The target was a DUF1949 domain-containing protein from Nocardioides, modelled with this sequence: MRAALEAAGTRERRLLREVGLEVEHAEAGRVEGELRSRGVELLDVQWGASVHLVLGVAPSDDAATRALLAEVTAGAAEPVALGERWVDVGGVAGA

The starting binder was a nanobody, numbered sequentially along its chain, as was the target: DVQLQASGGGSVQAGGSLRLSCVASQNISSFYYMGWYRQVPGSQRERVALIYFGITLYAGSVEGRFTISRDNAKNSIYLQMNNLKPEDSAVYYCRARGSGDYWGQGTQVTVSS

Predicted complex (target, then binder):
């Protein structure tokens, strides 16, 4: 019974929503640090005159993440839904 | 009103390469979101690649094989597809978002084993 469920090559996947966020350069370090300290997954960051972040958000965390974004940015955040991807749970997350 | 015209599809053997092009009727420098999607009949359209400002994102199934790019001077976005597999066979659509949300007509990609 258990052996059949542990067959090699079994892959579990989770759905990850991708959310774009633009922050001012002066605020970006603080915002990034707050998000990371609260466990938000950052998929990429591009630094320039404005800073663009892409967050990975589990559907179950969507409301909490939106509330956190509003809190951290004092209501200025305008997150953009970029899409969704499936991510392997047992795999090592790439950088 | 923006029109997007996708081209570059065709038939190729597995392991081959194709380059898709999408030309806009207007200047694309104001689009913050440009992407390529694909669809197999009976399935939902899935995002293959995206440019969000300067950030690129790829579906896991194509990462390392496909490269999305944009050329603002030519009002074009591209998808370079290397090491193609039969599973990549689909109709490919380009998409651009700025003040509006625009889709191109599809271009068929067929990969034979």
């Amino acid at each position: 019974m258990r052996a059949a469920l542990e067959a090699a090559g079994t892959r579990e996947r989770r759905l990850l929503r991708e959310v774009g966020l633009e922050v001012e350069h002066a605020e970006a370090g603080r915002v990034e640090g707050e998000l990371r300290s609260r466990g938000v997954e950052l998929l990429d960051v591009q630094w320039g005159a404005s800073v663009h972040l892409v967050l990975g958000v589990a559907p179950s965390d969507d409301a909490a993440t939106r509330a956190l974004l509003a809190e951290v940015t004092a209501g200025a955040a305008e997150p953009v839904a970029l899409g969704e991807r499936w991510v392997d749970v047992g795999g090592v997350a790439g950088a | 009103d923006v029109q997007l015209q996708a081209s570059g599809g065709g038939s190729v053997q597995a392991g081959g390469s194709l380059r898709l092009s999408c030309v806009a009727s207007q200047n694309i420098s104001s689009f913050y979101y440009m992407g390529w999607y694909r669809q197999v009949p009976g399935s939902q359209r899935e995002r293959v690649a995206l440019i969000y400002f300067g950030i690129t994102l790829y579906a896991g199934s194509v990462e390392g094989r496909f490269t999305i790019s944009r050329d603002n001077a030519k009002n074009s976005i591209y998808l370079q597809m290397n090491n193609l597999k039969p599973e990549d066979s689909a109709v490919y659509y380009c998409r651009a978002r700025g003040s509006g949300d625009y889709w191109g007509q599809g271009t068929q990609v067929t990969v034979s084993s």

All structures and changes in binding described here were computed predictions, not experimental observations.

The first variant made two substitutions in the binder's CDR1, Y32F and Y33L, and was predicted to bind more tightly than the starting design. F32 rested against target V80 as the tyrosine had. Y33 had lain against target L82 and hydrogen-bonded to its backbone, whereas leucine only grazed V80, A81 and L82. These contacts did not explain the gain. The variant became the template, the best design so far, on which further substitutions were made and against which they were judged.

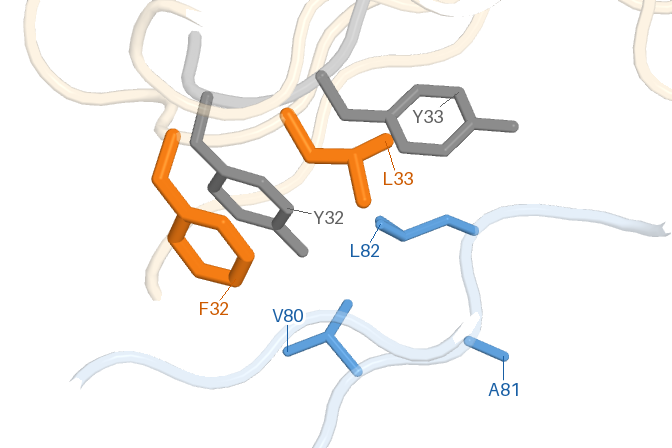
Y33L and Y32F are shown near target V80, A81 and L82, with old side chains gray, new ones orange and target residues blue. In every panel, a dashed line is a polar contact in that particular model; the text goes by what most predictions agree on, which may be fewer bonds.

Next came F32P with the CDR2 substitution F53H, and predicted binding was weaker. Proline gave up the contact with target V80. Histidine stayed against target H52 and added a hydrogen bond to it, which apparently could not offset the loss of a phenyl ring at either position or proline's constraint on the loop. Neither substitution was kept.

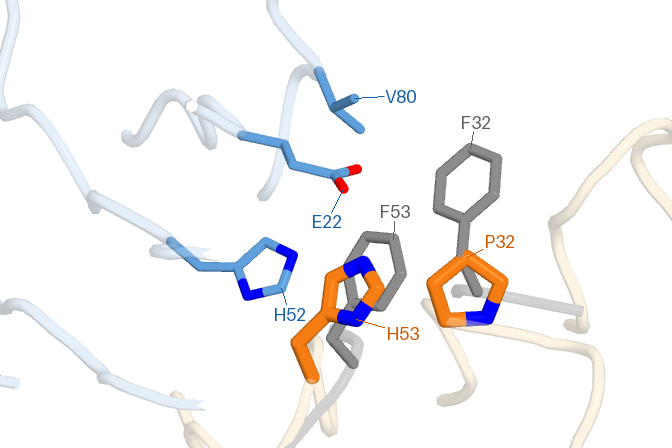
F53H and F32P are shown with target E22, H52 and V80.

Combining Y52M and I55H in CDR2 was strongly disfavored by the calculation. In the template, binder Y52 lay against target G20, H52 and L82 and hydrogen-bonded to the backbone of L21, while binder I55 covered target D44, Q46, H52 and V54. The variant could not be placed reliably on the target, suggesting that one or both original side chains anchored the binder on these strands.

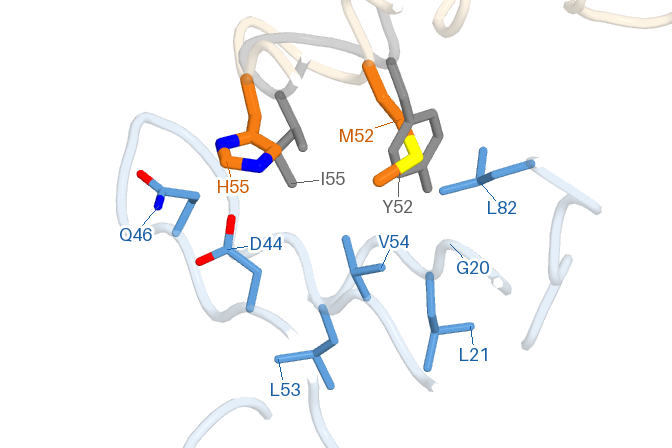
Y52M and I55H appear among target residues including G20, L21, D44, Q46 and V54.

A variant carrying Y52W and G54Q was favored by the calculation. Tryptophan lost the tyrosine's hydrogen bond but spread across target G20, L21, H52, V54 and L82. Glycine has no side chain, so G20 plausibly left room for a broad, flat ring. Binder Q54 made no lasting contact, and the backbone hydrogen bond from that position to target Q46 disappeared. Elsewhere, binder F53 reached target E22, and binder F32 left target V80. Both substitutions entered the template, though their contributions could not be separated.

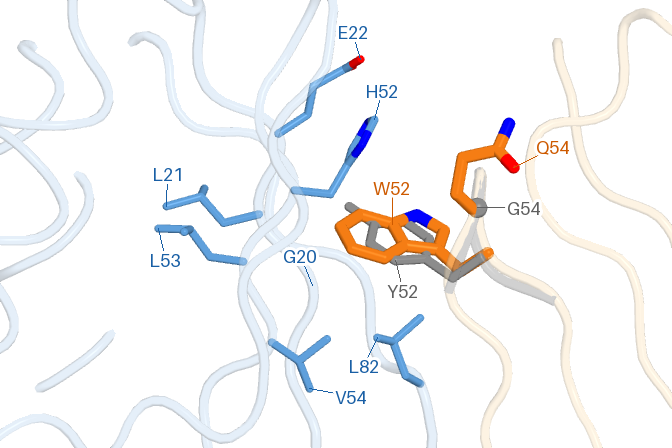
Y52W and G54Q are shown by the target surface that includes G20, L21, H52, V54 and L82.

With F32E and L57I, predicted binding was essentially unchanged. Glutamate brushed target V80, where phenylalanine had no longer held a contact, and isoleucine in CDR2 met target L82 as leucine had. Binder W52 lost touch with target V54. Exchanging a loosely engaged residue and swapping similar hydrophobic ones seemed to matter little, and the template was retained.

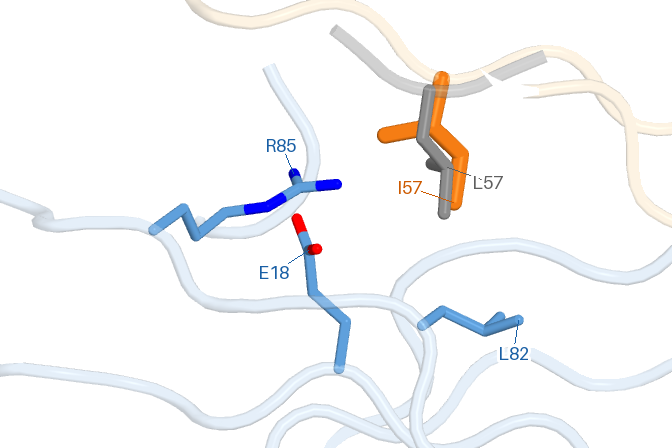
L57I is shown beside target E18, L82 and R85.

The CDR2 pair L50W and F53K was predicted to be very harmful. Binder L50 had sat against target L82, and binder F53 against target E22 and H52. No dependable binding arrangement emerged for the variant. Tryptophan may have been too bulky beside L82, or lysine may have been a poor substitute for a flat ring, despite the nearby glutamate.

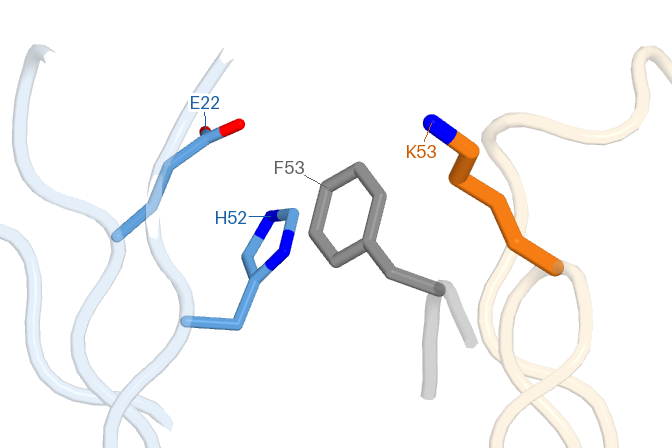
F53K is shown near target E22 and H52, with the variant laid onto the template's pose.

When F53H was paired with I55R, the variant was predicted to bind much more weakly. Histidine touched target H52 and hydrogen-bonded to E22. Arginine abandoned the isoleucine's site on target Q46 and V54 for a salt bridge with E18 and contact with L82. The binder shifted, and its framework residue R47 lost both its own salt bridge to E18 and its hydrogen bond to the L82 backbone. Binder R95 gained a salt bridge with target E78, but binder D101 brought a like charge close to that residue. The new polar pairings seemed poor compensation for the original arrangement.

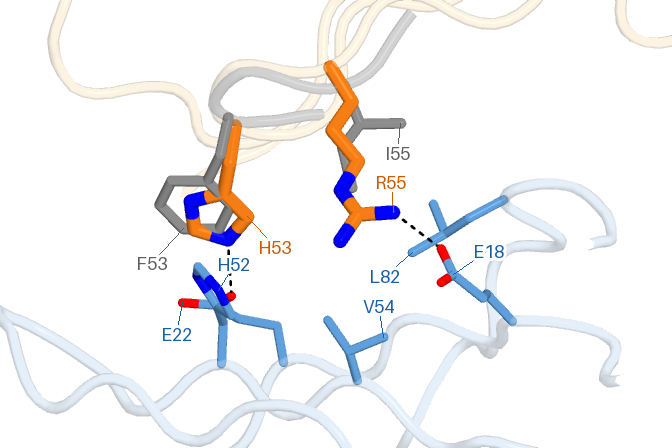
I55R and F53H appear with target E18, E22, H52, V54 and L82, with the template laid onto the variant's pose.

L33F together with W52M made predicted binding much weaker. Phenylalanine engaged target V80 and L82 more fully than leucine had, while methionine kept target G20, H52 and L82 but lost L21 and V54. Binder F32 gained target G20 and V80, and binder I55 gained D44, as binder F53 let go of E22. Losing the broad ring at binder position 52 was a plausible cause, although it was not tested alone.

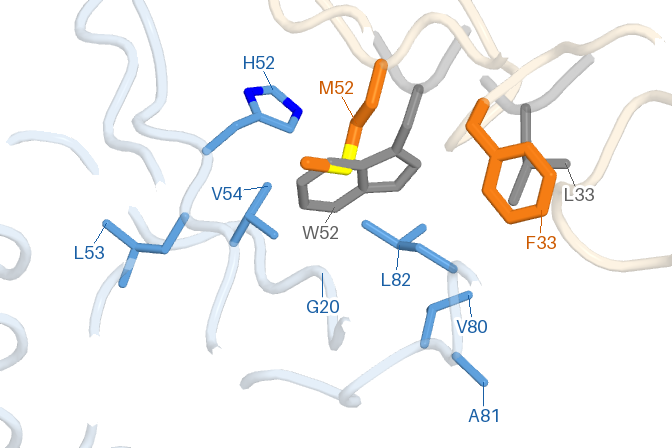
W52M and L33F are shown among target residues including G20, H52, V54, V80 and L82.

The following variant, I55F with L57A, was heavily disfavored by the calculation. In the template, I55 lay on target Q46 and V54, and L57 on target L82. The variant had no trustworthy docked position, so its contacts could not be read. A ring might have crowded the first site, while alanine might have left the second uncovered.

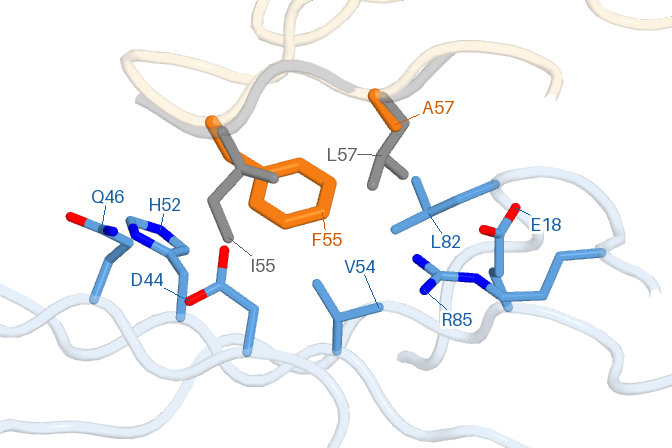
I55F and L57A are laid onto the template's pose near target D44, Q46, V54 and L82.

Substituting L33P and I55L was predicted to be very harmful. Proline met target V80 and L82, and leucine preserved the isoleucine's contacts with target Q46 and V54. Around them, binder F31 and W52 gained target V80, but W52 lost V54 and binder L57 lost L82. These modest rearrangements did not readily explain so large a penalty.

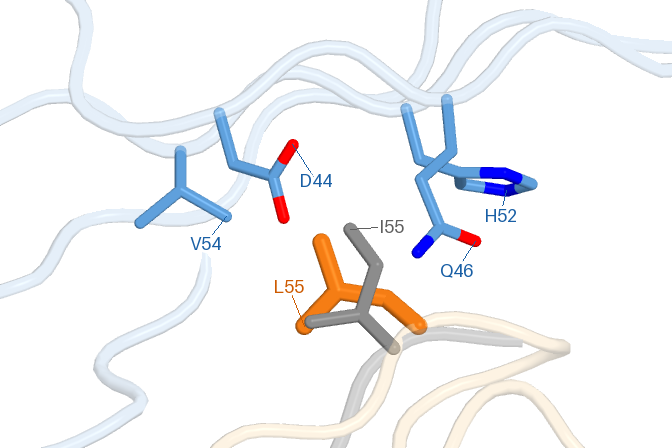
I55L is shown against target D44, Q46, H52 and V54.

For W52A with I55N, predicted binding was far weaker. Alanine removed the ring that had spanned target G20, L21, H52, V54 and L82, and asparagine put a polar amide where isoleucine had met target Q46 and V54. No convincing complex was obtained, consistent with a need for substantial nonpolar surface in this part of CDR2.

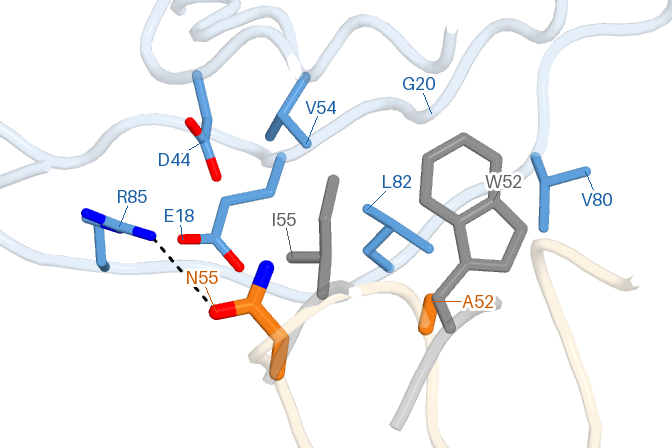
W52A and I55N appear with target residues including G20, D44, V54 and L82.

A variant with F32E, L33Y and T56K was predicted to bind more tightly. Glutamate settled against target V80, and the restored tyrosine lay on target V80 and L82, which leucine had only skimmed. Neither threonine nor lysine at binder position 56 held a contact with the target. Binder I55 gained target D44, while binder W52 and F53 lost target V54 and E22, respectively. Fuller coverage by CDR1 may have helped in this setting, but no single substitution could be credited. All three were carried into the template.

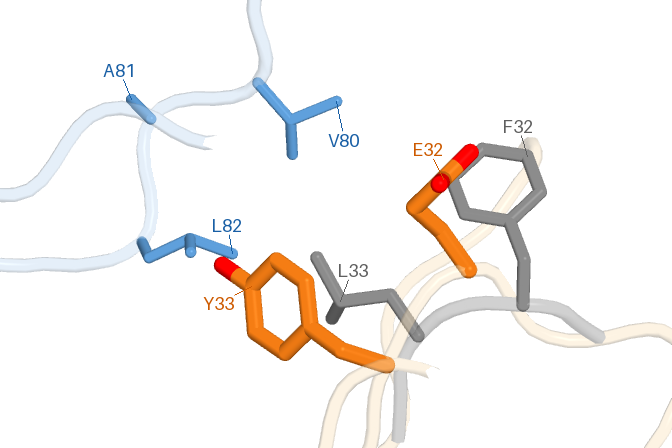
L33Y and F32E are shown beside target V80, A81 and L82.

On this template, Y33L with L57I was disfavored by the calculation. Leucine again made only glancing contact with target V80, A81 and L82, while isoleucine maintained the contact of binder position 57 with L82. Binder E32 lost target V80, and binder I55 lost target D44. Y33L had been part of a favored pair in the first variant, so its effect may have depended on its neighbors.

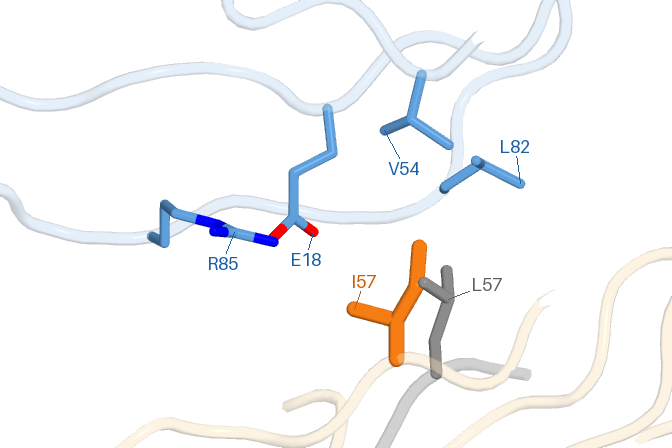
L57I appears with target E18, V54, L82 and R85.

Y33W and F53L gave a variant predicted to bind far more weakly. Tryptophan kept target L82 and hydrogen-bonded to the backbone of A81, but left V80. Leucine still touched target H52. Elsewhere, binder Q54 lost a contact it had by then formed with target Q46, and binder L57 lost L82. The added hydrogen bond apparently did not make up for a looser fit along CDR2.

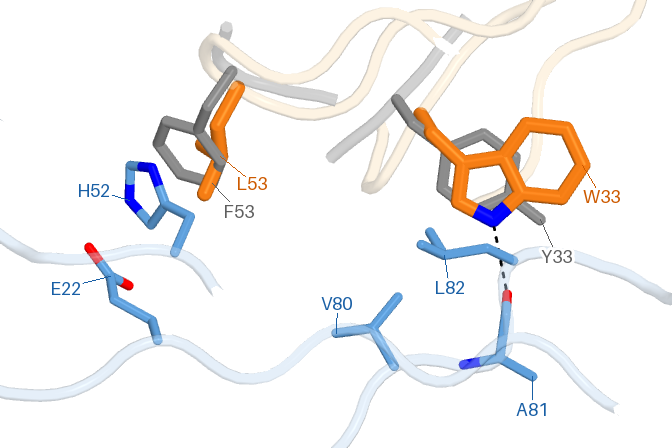
Y33W and F53L are shown with target E22, H52, V80, A81 and L82.

Pairing L50V with F53L was strongly disfavored by the calculation. The shorter valine scarcely reached target L82, while leucine remained on target H52. Binder Y33 and R97 gained hydrogen bonds to the backbones of target L82 and A81, respectively. However, binder E32 and Y33 both left target V80, E32 approached the like-charged target E22, and binder Q54 lost target Q46. The two F53L variants together hinted that H52 was better matched by an aromatic ring, though neither isolated the substitution.

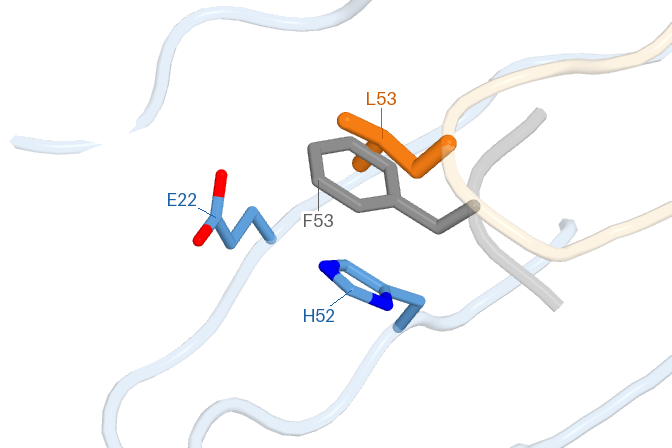
F53L is shown next to target E22 and H52.

With E32D and L57I, predicted binding was stronger. Aspartate kept the contact with target V80. Isoleucine only lightly touched target E18, L82 and R85, where leucine had rested on L82, and binder Y33 lost V80. The contacts offered no clear reason for the gain, and L57I had earlier appeared in a neutral variant and a disfavored one. Both substitutions joined the template.

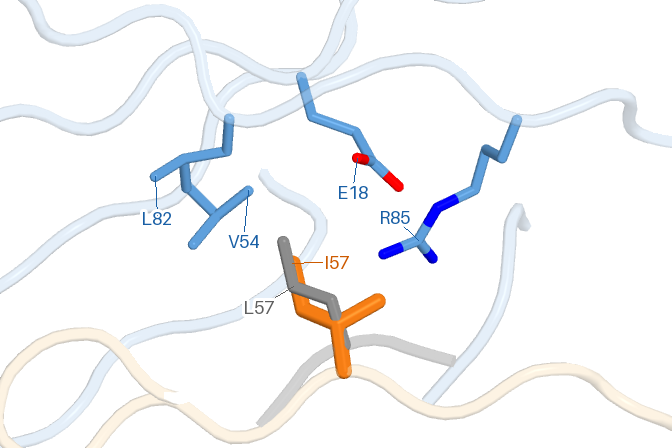
L57I is shown near target E18, V54, L82 and R85.

The combination of D32E, Y33S and F53T was predicted to be very harmful. Glutamate still met target V80, but serine hardly reached target A81 and L82, and threonine only brushed target H52. The binder moved, forming salt bridges from its R95 and R97 to target E84. Meanwhile binder R47 lost its hydrogen bond to the L82 backbone, and binder I55 lost target D44 and V54. Replacing two rings with small polar side chains probably removed support for the original placement, and the template stayed as it was.

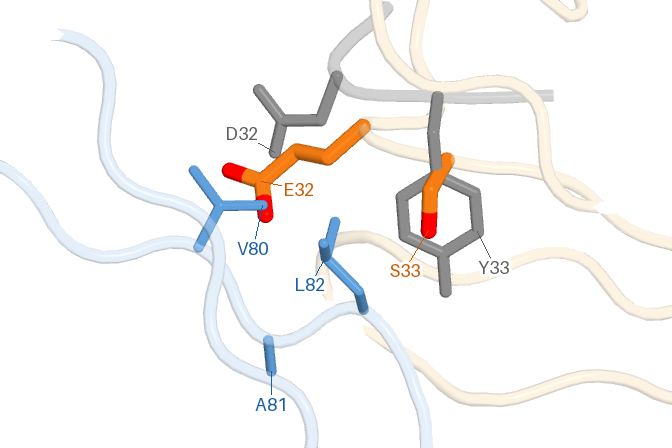
Y33S and D32E appear beside target V80, A81 and L82.

The best design overall was therefore the template reached with E32D and L57I. It differed from the start by Y32D, Y52W, G54Q, T56K and L57I, had a confidently modelled interface, and was predicted to bind much more tightly than the starting nanobody.

Its sequence was: DVQLQASGGGSVQAGGSLRLSCVASQNISSFDYMGWYRQVPGSQRERVALIWFQIKIYAGSVEGRFTISRDNAKNSIYLQMNNLKPEDSAVYYCRARGSGDYWGQGTQVTVSS

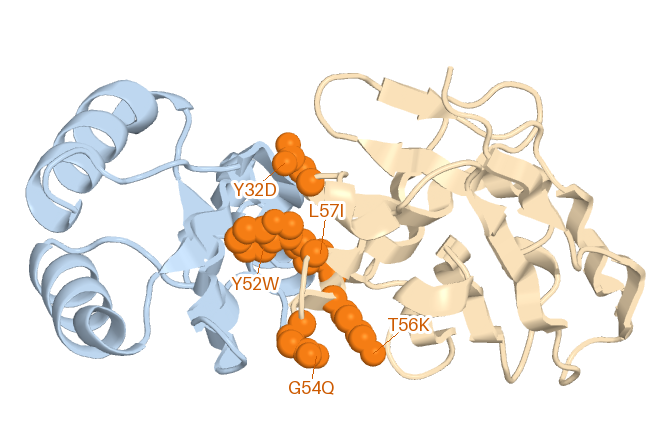
The whole final complex is shown with the target pale blue, the binder pale orange and the side chains that differ from the start as orange spheres.

Taken together, the predictions favored a binder that covered the target's strands with aromatic and aliphatic side chains, mostly from CDR2. They favored a large ring, tryptophan in the best design, at binder position 52 over target G20, L21, H52, V80 and L82. Beside it they favored phenylalanine at 53 against target H52, and isoleucine at 55 across target D44, Q46, H52 and V54. Target L82 was further enclosed by binder L50 and Y33. Binder R47, which was never substituted, hydrogen-bonded to the L82 backbone and formed a salt bridge with target E18, despite lying near the like-charged R85. There was more latitude at binder positions 32, 54, 56 and 57, which ended as aspartate, glutamine, lysine and isoleucine.

Because substitutions always came in groups, the warnings applied to combinations. The calculation disfavored every variant that removed the ring at binder position 52, replaced L50, F53 or I55, put proline in CDR1, or used anything but tyrosine or leucine at 33. New hydrogen bonds and salt bridges did not rescue predicted binding when that close nonpolar fit was disturbed.